# Shaping a minibinder for the Sog VWFC domain

The surface this binder covers is a patchwork of strands and loops. The strands offer hydrophobic side chains mixed with polar ones, while a loop presents a leucine, two prolines and a phenylalanine. It belongs to a VWFC domain of Sog, the dorsal-ventral patterning protein of *Drosophila melanogaster*.

Target sequence: TECQFGKVLRELGSTWYADLGPPFGVMYCIKCECVAIPKKRRIVARVQCRNIKNECPPAKCDDPISLPGKCCKTCP

Starting binder, a helical design of 72 residues: NPEVRALRQQVINTLRQVIKLYREQGSPKAANAKVILYIIEKGDIDEAFFQRNFKRLKNELRKLRRELKRLQ

This is the structural model for those sequences.
Amino acid sequence: TECQFGKVLRELGSTWYADLGPPFGVMYCIKCECVAIPKKRRIVARVQCRNIKNECPPAKCDDPISLPGKCCKTCP
Amino acid sequence: NPEVRALRQQVINTLRQVIKLYREQGSPKAANAKVILYIIEKGDIDEAFFQRNFKRLKNELRKLRRELKRLQ
Repeated sequence: TECQFGKVLRELGSTWYADLGPPFGVMYCIKCECVAIPKKRRIVARVQCRNIKNECPPAKCDDPISLPGKCCKTCP
Repeated sequence: NPEVRALRQQVINTLRQVIKLYREQGSPKAANAKVILYIIEKGDIDEAFFQRNFKRLKNELRKLRRELKRLQ
């Protein structure tokens, strides 16, 4: 059983960053997962996405920077 | 900026209506559209993003409204 996200099929347990296409592009703070949801006597695959920005660790420096492809700021 | 905030809310509201009709008609597009709505509502697609992309998102709203009309 697989999830469909846009035009892409995703395996159960896989994770990816949301790609909405232009103008949105890839949303690196939006992490999606294909999860198994029990429904009565069967398992249904569903896409669940969450905003991970508030899960970022606190920076250990005074001037953290944003890197391409990263949601959380990092220290140089 | 109230114009940007209004655009974002109009996109959200229109998409909700489209999803409702997709579900009522048994369309396979309902599931994908629900994920897109979640990303817009709960994601990092805020007013600043809508400001930067105002013209493009107005075009997307127009496309959504056309789809809504088609489904009705």

Every structure and binding outcome here is a computed prediction, not a measurement. Each round makes one or more replacements in the parent, the best binder so far.

## Round 1: D44F

Binder Asp44, in a loop, becomes phenylalanine. The starting design has no reliable placement on the target, so the aspartate's contacts are unknown. Grafting D44F onto the parent loosens its predicted grip. The variant cannot be placed either, leaving the loss unexplained.

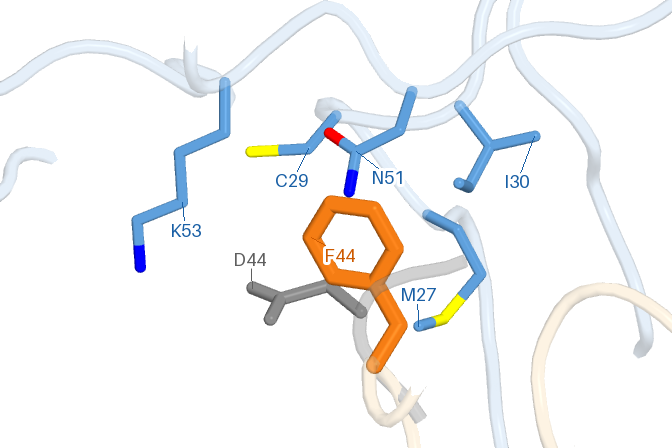
D44F, with the old side chain in gray, the new one in orange, and target Met27, Cys29, Ile30, Asn51 and Lys53 in blue. These views use one predicted model apiece and draw its polar contacts as dashes; only those that persist from model to model count as bonds in the text.

## Round 2: I39A

Ile39, in the binder's second helix and likewise without assignable contacts, shrinks to alanine. The resulting complex is predicted to be far tighter, and I39A is carried forward.

The binder now adopts a definite position, although Ala39 only grazes target Ile30. The larger isoleucine probably kept the helix from settling against the target.

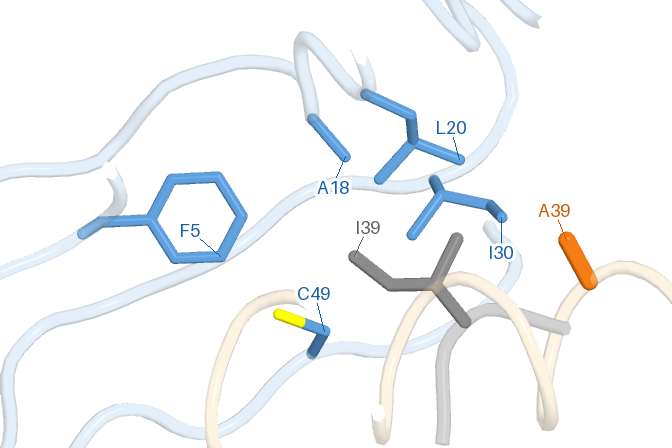
I39A near target Phe5, Leu20, Ile30 and Cys49.

## Round 3: R56W

Arg56, in the binder's third helix, rests on target Pro23 and becomes tryptophan. The replacement is expected to make the binder inferior to the parent.

Trp56 reaches both Pro22 and Pro23 of the target. Elsewhere, binder Asp44 gains a salt bridge to target Lys53 but leaves target Ile30, so the bulky ring may shift the binder unfavorably.

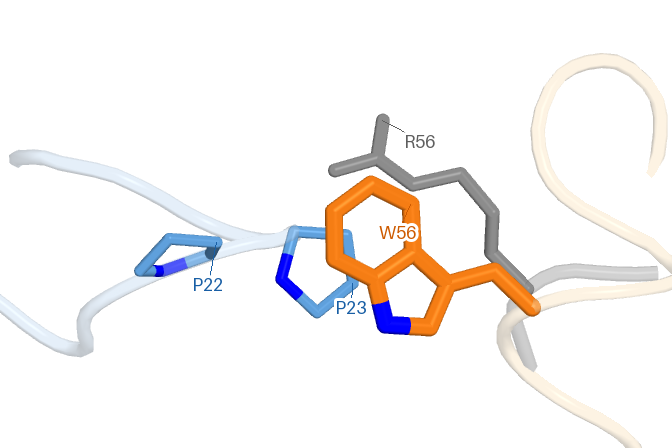
R56W beside target Pro22 and Pro23.

## Round 4: A31V+Y38I

Both replacements fall in the second helix. Ala31 brushes target Gln4, Phe5 and Val47, while Tyr38 lies against target Ile30 and Asn51 and hydrogen-bonds to the latter's backbone. Adding the pair weakens the modelled grip.

Val31 contacts target Phe5 and Val47, but Ile38 finds no steady partner. Losing tyrosine's reach and hydroxyl is a plausible cause, though it is not isolated.

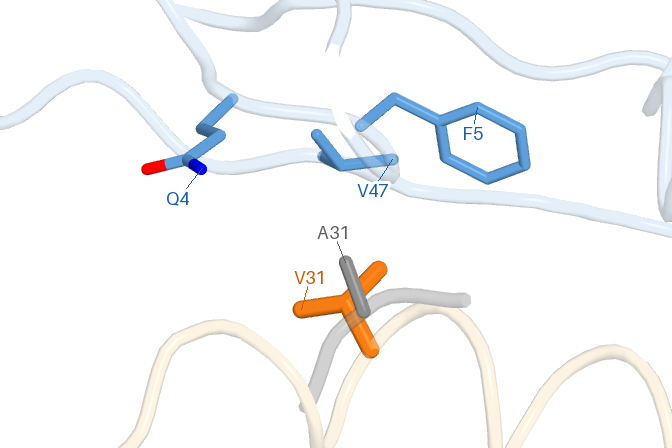
A31V with target Gln4, Phe5 and Val47.

## Round 5: N32W+A39Y+D44S

In the second helix, Asn32 skims target Phe5, Gly6, Asp19 and Leu20, and Ala39 grazes target Ile30. Binder Asp44 contacts that isoleucine and hydrogen-bonds to target Asn51. With all three replaced, the computed complex is far looser.

No dependable binding position remains. Renewed bulk at position 39 would fit round 2, but the other replacements may contribute.

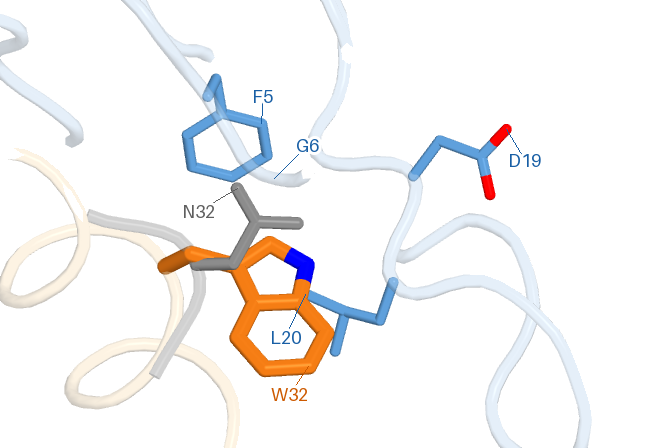
N32W among target Phe5, Gly6, Asp19 and Leu20.

## Round 6: E60F

Glu60, in the third helix, sits against target Pro23. Phenylalanine here makes the binder superior in predicted binding, and this variant becomes the parent.

Phe60 meets target Phe24. An aromatic ring likely suits this nonpolar loop better than a carboxylate, which is costly to shield from water.

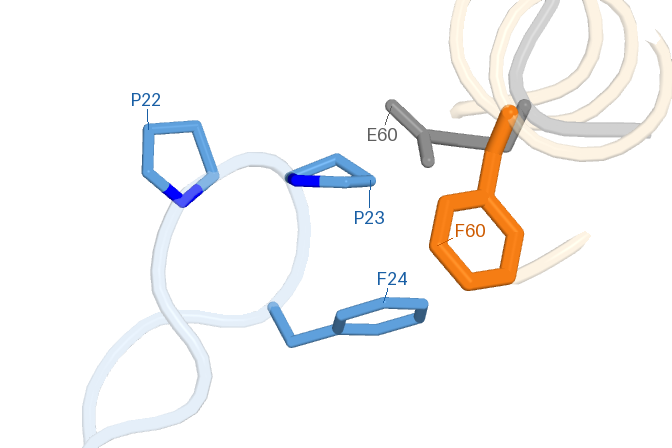
E60F beside target Pro22, Pro23 and Phe24.

## Round 7: P28K+D44E

Two binder loop residues change: Pro28, which touches target Gln4, and Asp44, which engages target Ile30 and Asn51. Together the replacements leave the predicted grip about unchanged.

Lys28 still meets target Gln4. Glu44 keeps the aspartate's contacts and adds target Cys29 and a salt bridge to target Lys53. The contacts do not explain why these additions bring no gain.

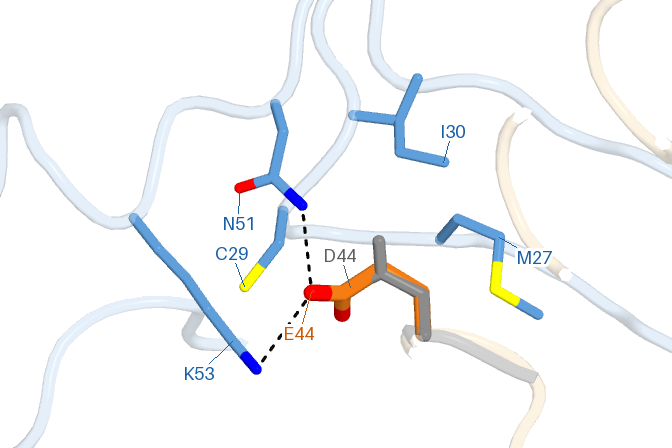
D44E with target Cys29, Ile30, Asn51 and Lys53.

## Round 8: N32D+Y38H+R56Y

Binder Asn32 lightly touches the patch around target Phe5, Tyr38 covers target Ile30, Arg50 and Asn51, and Arg56 leans on target Pro23. The complex bearing these replacements is expected to be looser than the parent's.

Asp32 gains a hydrogen bond to the backbone of target Gly6, and Tyr56 stays on the proline. His38, however, makes only faint contact and loses the backbone hydrogen bond, which may outweigh that gain.

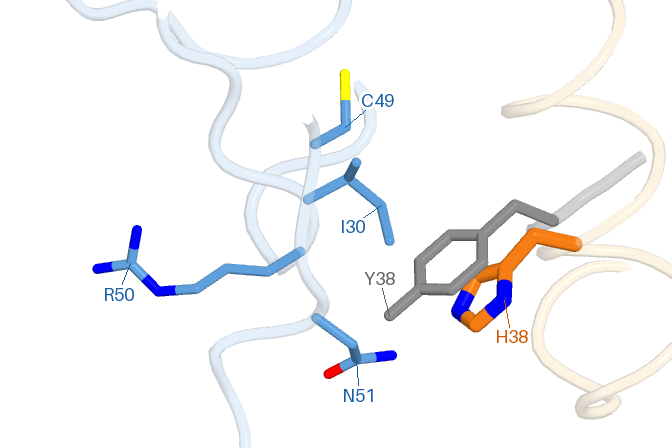
Y38H facing target Ile30, Cys49, Arg50 and Asn51.

## Round 9: A31P+K42N+D44E

In the second helix, Ala31 contacts target Val47 and Lys42 just reaches target Asn51. Loop residue Asp44 engages target Ile30 and Asn51. The trio is predicted to make a better binder, and all three replacements are kept.

Pro31 and Asn42 make much the same contacts as their predecessors, while the longer Glu44 again adds target Cys29 and the Lys53 salt bridge. Since D44E brought no gain alongside P28K, the credit belongs to the combination.

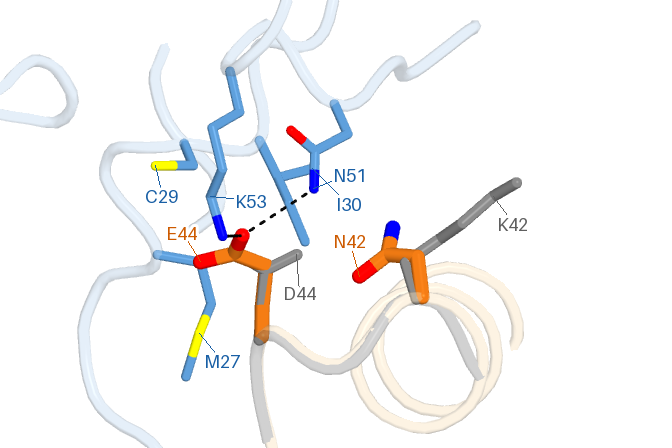
D44E and K42N near target Cys29, Ile30, Asn51 and Lys53.

## Round 10: V35K+Y38T

Val35, in the second helix, nestles among target Phe5, Leu20 and Cys49, and binder Tyr38 spans target Ile30, Arg50 and Asn51. Grafting in lysine and threonine greatly loosens the predicted grip.

The binder can no longer be placed reliably. A charge facing a hydrophobic patch and the loss of the tyrosine could each be responsible.

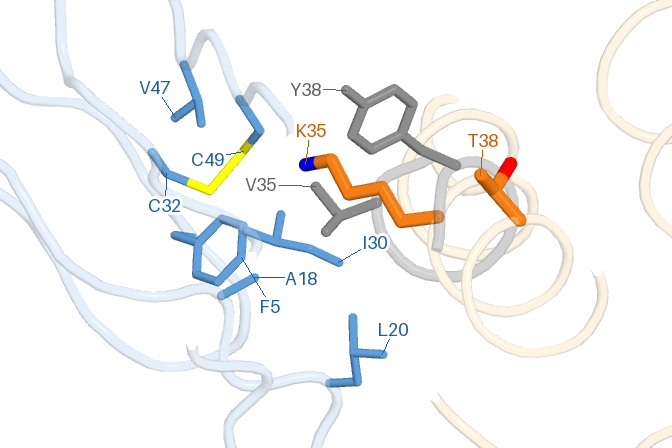
V35K and Y38T with target Phe5, Leu20, Ile30 and Cys49.

## Round 11: V35F+N42W+F60V

Binder Val35 occupies that same hydrophobic patch, Asn42 brushes target Asn51, and Phe60 lies on target Phe24. The modelled complex with all three replaced is far looser.

Phe35 trades target Leu20 for Val47, Trp42 reaches target Ile30, Cys49 and Arg50, and Val60 touches target Pro23 instead of Phe24. Binder Tyr38 loses its hold on target Ile30 and Arg50, suggesting that the new rings displace useful packing.

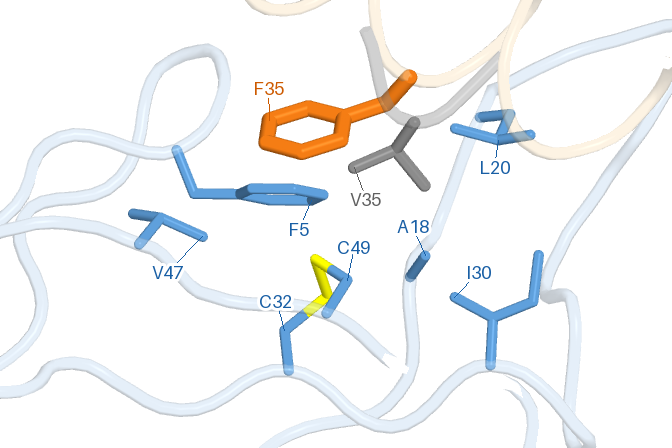
V35F among target Phe5, Leu20, Val47 and Cys49.

## Round 12: I36F

Ile36, in the second helix, fits against target Leu20 and Phe24. Phenylalanine here is expected to make the binder far inferior to the parent.

Phe36 keeps both partners, but binder Val35 loses target Leu20 and binder Leu57 loses target Pro23. The ring seems too large, wedging other contacts apart.

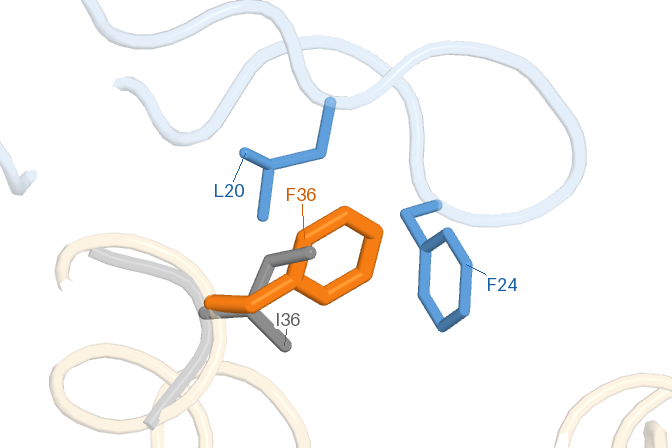
I36F against target Leu20 and Phe24.

## Round 13: P28K

Binder Pro28, in contact with target Gln4, now becomes lysine on its own. The computed grip is essentially unchanged, and the parent stays. Lys28 touches the same glutamine, which apparently accepts either side chain.

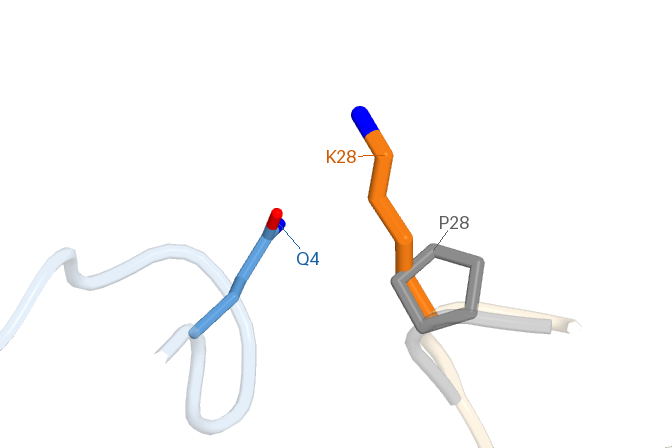
P28K beside target Gln4.

## Round 14: E44Q

Binder Glu44 contacts target Cys29 and Ile30, hydrogen-bonds to target Asn51 and pairs with target Lys53. With glutamine in its place, the complex is predicted to be far looser.

Gln44 retains the packing and hydrogen bond, even adding a bond to the backbone of target Cys29, but the salt bridge is gone. Because the side chains are similar in size, this points to the negative charge.

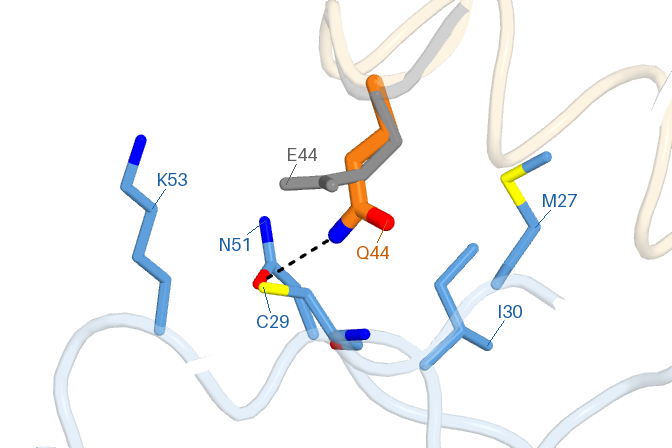
E44Q with target Cys29, Ile30, Asn51 and Lys53.

## Round 15: Q10E+K34D+I36T

Gln10 in the first helix and Lys34 in the second make no lasting target contact, whereas Ile36 touches target Leu20 and Phe24. In predicted binding, the variant is on par with the parent and is not kept.

Both new acids stay off the interface. Thr36 holds only target Phe24, while binder Asn32 gains a hydrogen bond to the backbone of target Asp19, perhaps compensating.

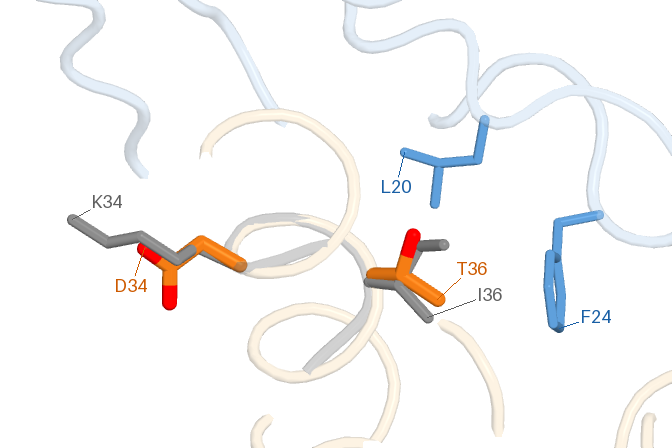
I36T and K34D, shown with target Leu20 and Phe24.

## Round 16: F60Y

Binder Phe60, resting on target Phe24, gains a hydroxyl. This leaves the modelled grip about the same, so phenylalanine stays. Tyr60 makes the same contact, suggesting that the ring is what counts.

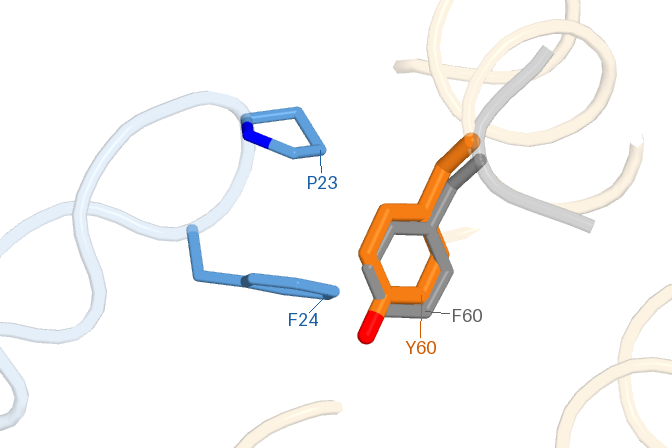
F60Y beside target Pro23 and Phe24.

## Round 17: V35L+R56Y

Binder Val35 sits on target Phe5, Leu20 and Cys49, and Arg56 on target Pro23. The complex carrying leucine and tyrosine is expected to be looser.

Leu35 adds target Ala18 and Tyr56 keeps the proline, but binder Pro31 and Tyr38 lose packing. Extra bulk at position 35 may lift the helix, though R56Y could share the blame.

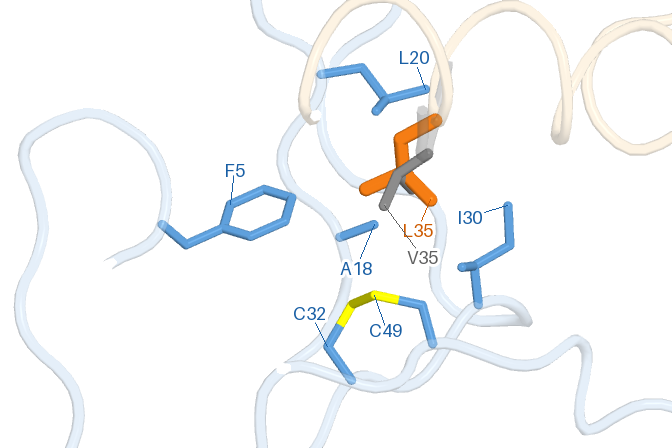
V35L among target Phe5, Ala18, Leu20 and Cys49.

## Round 18: P28K+N32H

Binder Pro28 contacts target Gln4, while Asn32 only skims target Phe5, Gly6, Asp19 and Leu20. The pair makes the binder superior in predicted binding, and both replacements are carried forward.

Lys28 stays on the glutamine. His32 settles onto target Phe5, Gly6 and Leu20 and hydrogen-bonds to the backbone of Asp19. P28K alone was neutral on this parent, so histidine's compact, polar ring probably supplies the gain.

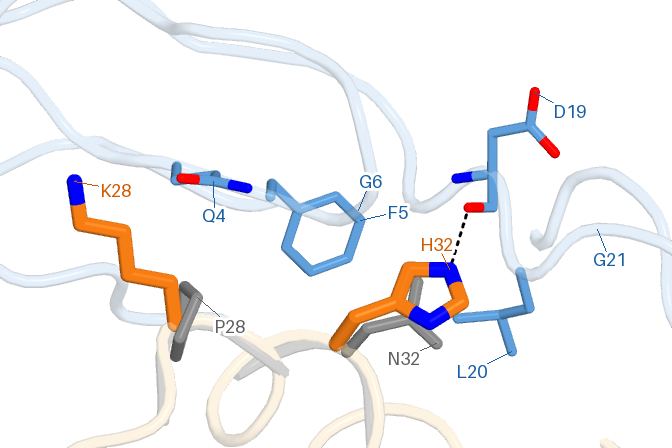
N32H and P28K with target Gln4, Phe5, Gly6, Asp19 and Leu20.

## Round 19: V35S

Binder Val35, against target Phe5, Leu20 and Cys49, becomes serine. The predicted grip is about unchanged, and valine stays.

Ser35 retains only target Phe5. The contacts do not explain this tolerance, but the position seems to accept shrinking more readily than growth.

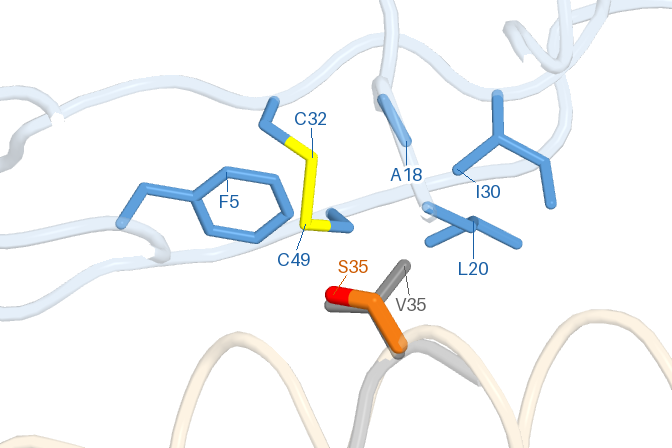
V35S near target Phe5, Leu20 and Cys49.

## The best design

The round 18 variant ranks best, with predicted binding far better than the start's. It carries P28K+A31P+N32H+I39A+K42N+D44E+E60F.

Final sequence: NPEVRALRQQVINTLRQVIKLYREQGSKKAPHAKVILYAIENGEIDEAFFQRNFKRLKNFLRKLRRELKRLQ

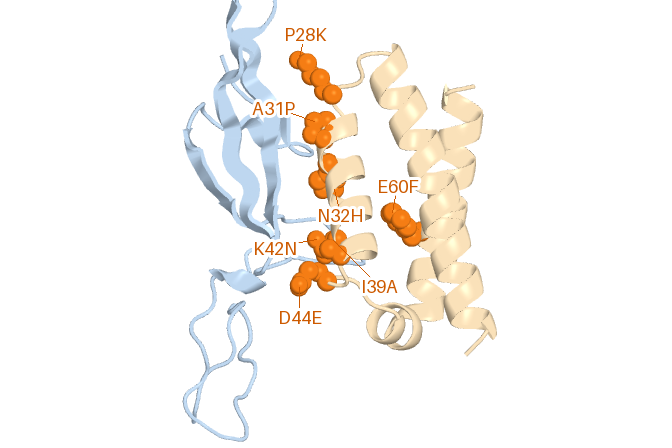
The final complex, with the target in pale blue, the binder in pale orange and side chains that differ from the start as orange spheres.

## What this target wants from a binder

The predictions favor a closely seated second helix, with tiny Ala39 and modestly sized Val35 and Ile36, the latter two covering target Phe5, Leu20, Phe24 and Cys49. On either side, they favor rings that both pack and hydrogen-bond to the target's backbone: His32 at target Asp19 and Tyr38 at target Asn51. Binder Lys28 and Pro31 extend the interface to target Gln4 and Val47.

At binder position 44, they favor an acid that reaches target Lys53. At position 60, they favor phenylalanine or tyrosine against target Phe24, which binder Ile45, Phe49 and Leu57 also contact.

They argue against bulk at binder positions 36 and 39, tryptophan at 56, and neutralizing Glu44. Enlarging Val35 or replacing Tyr38 also accompanies weaker predicted binding every time, although neither is tested alone.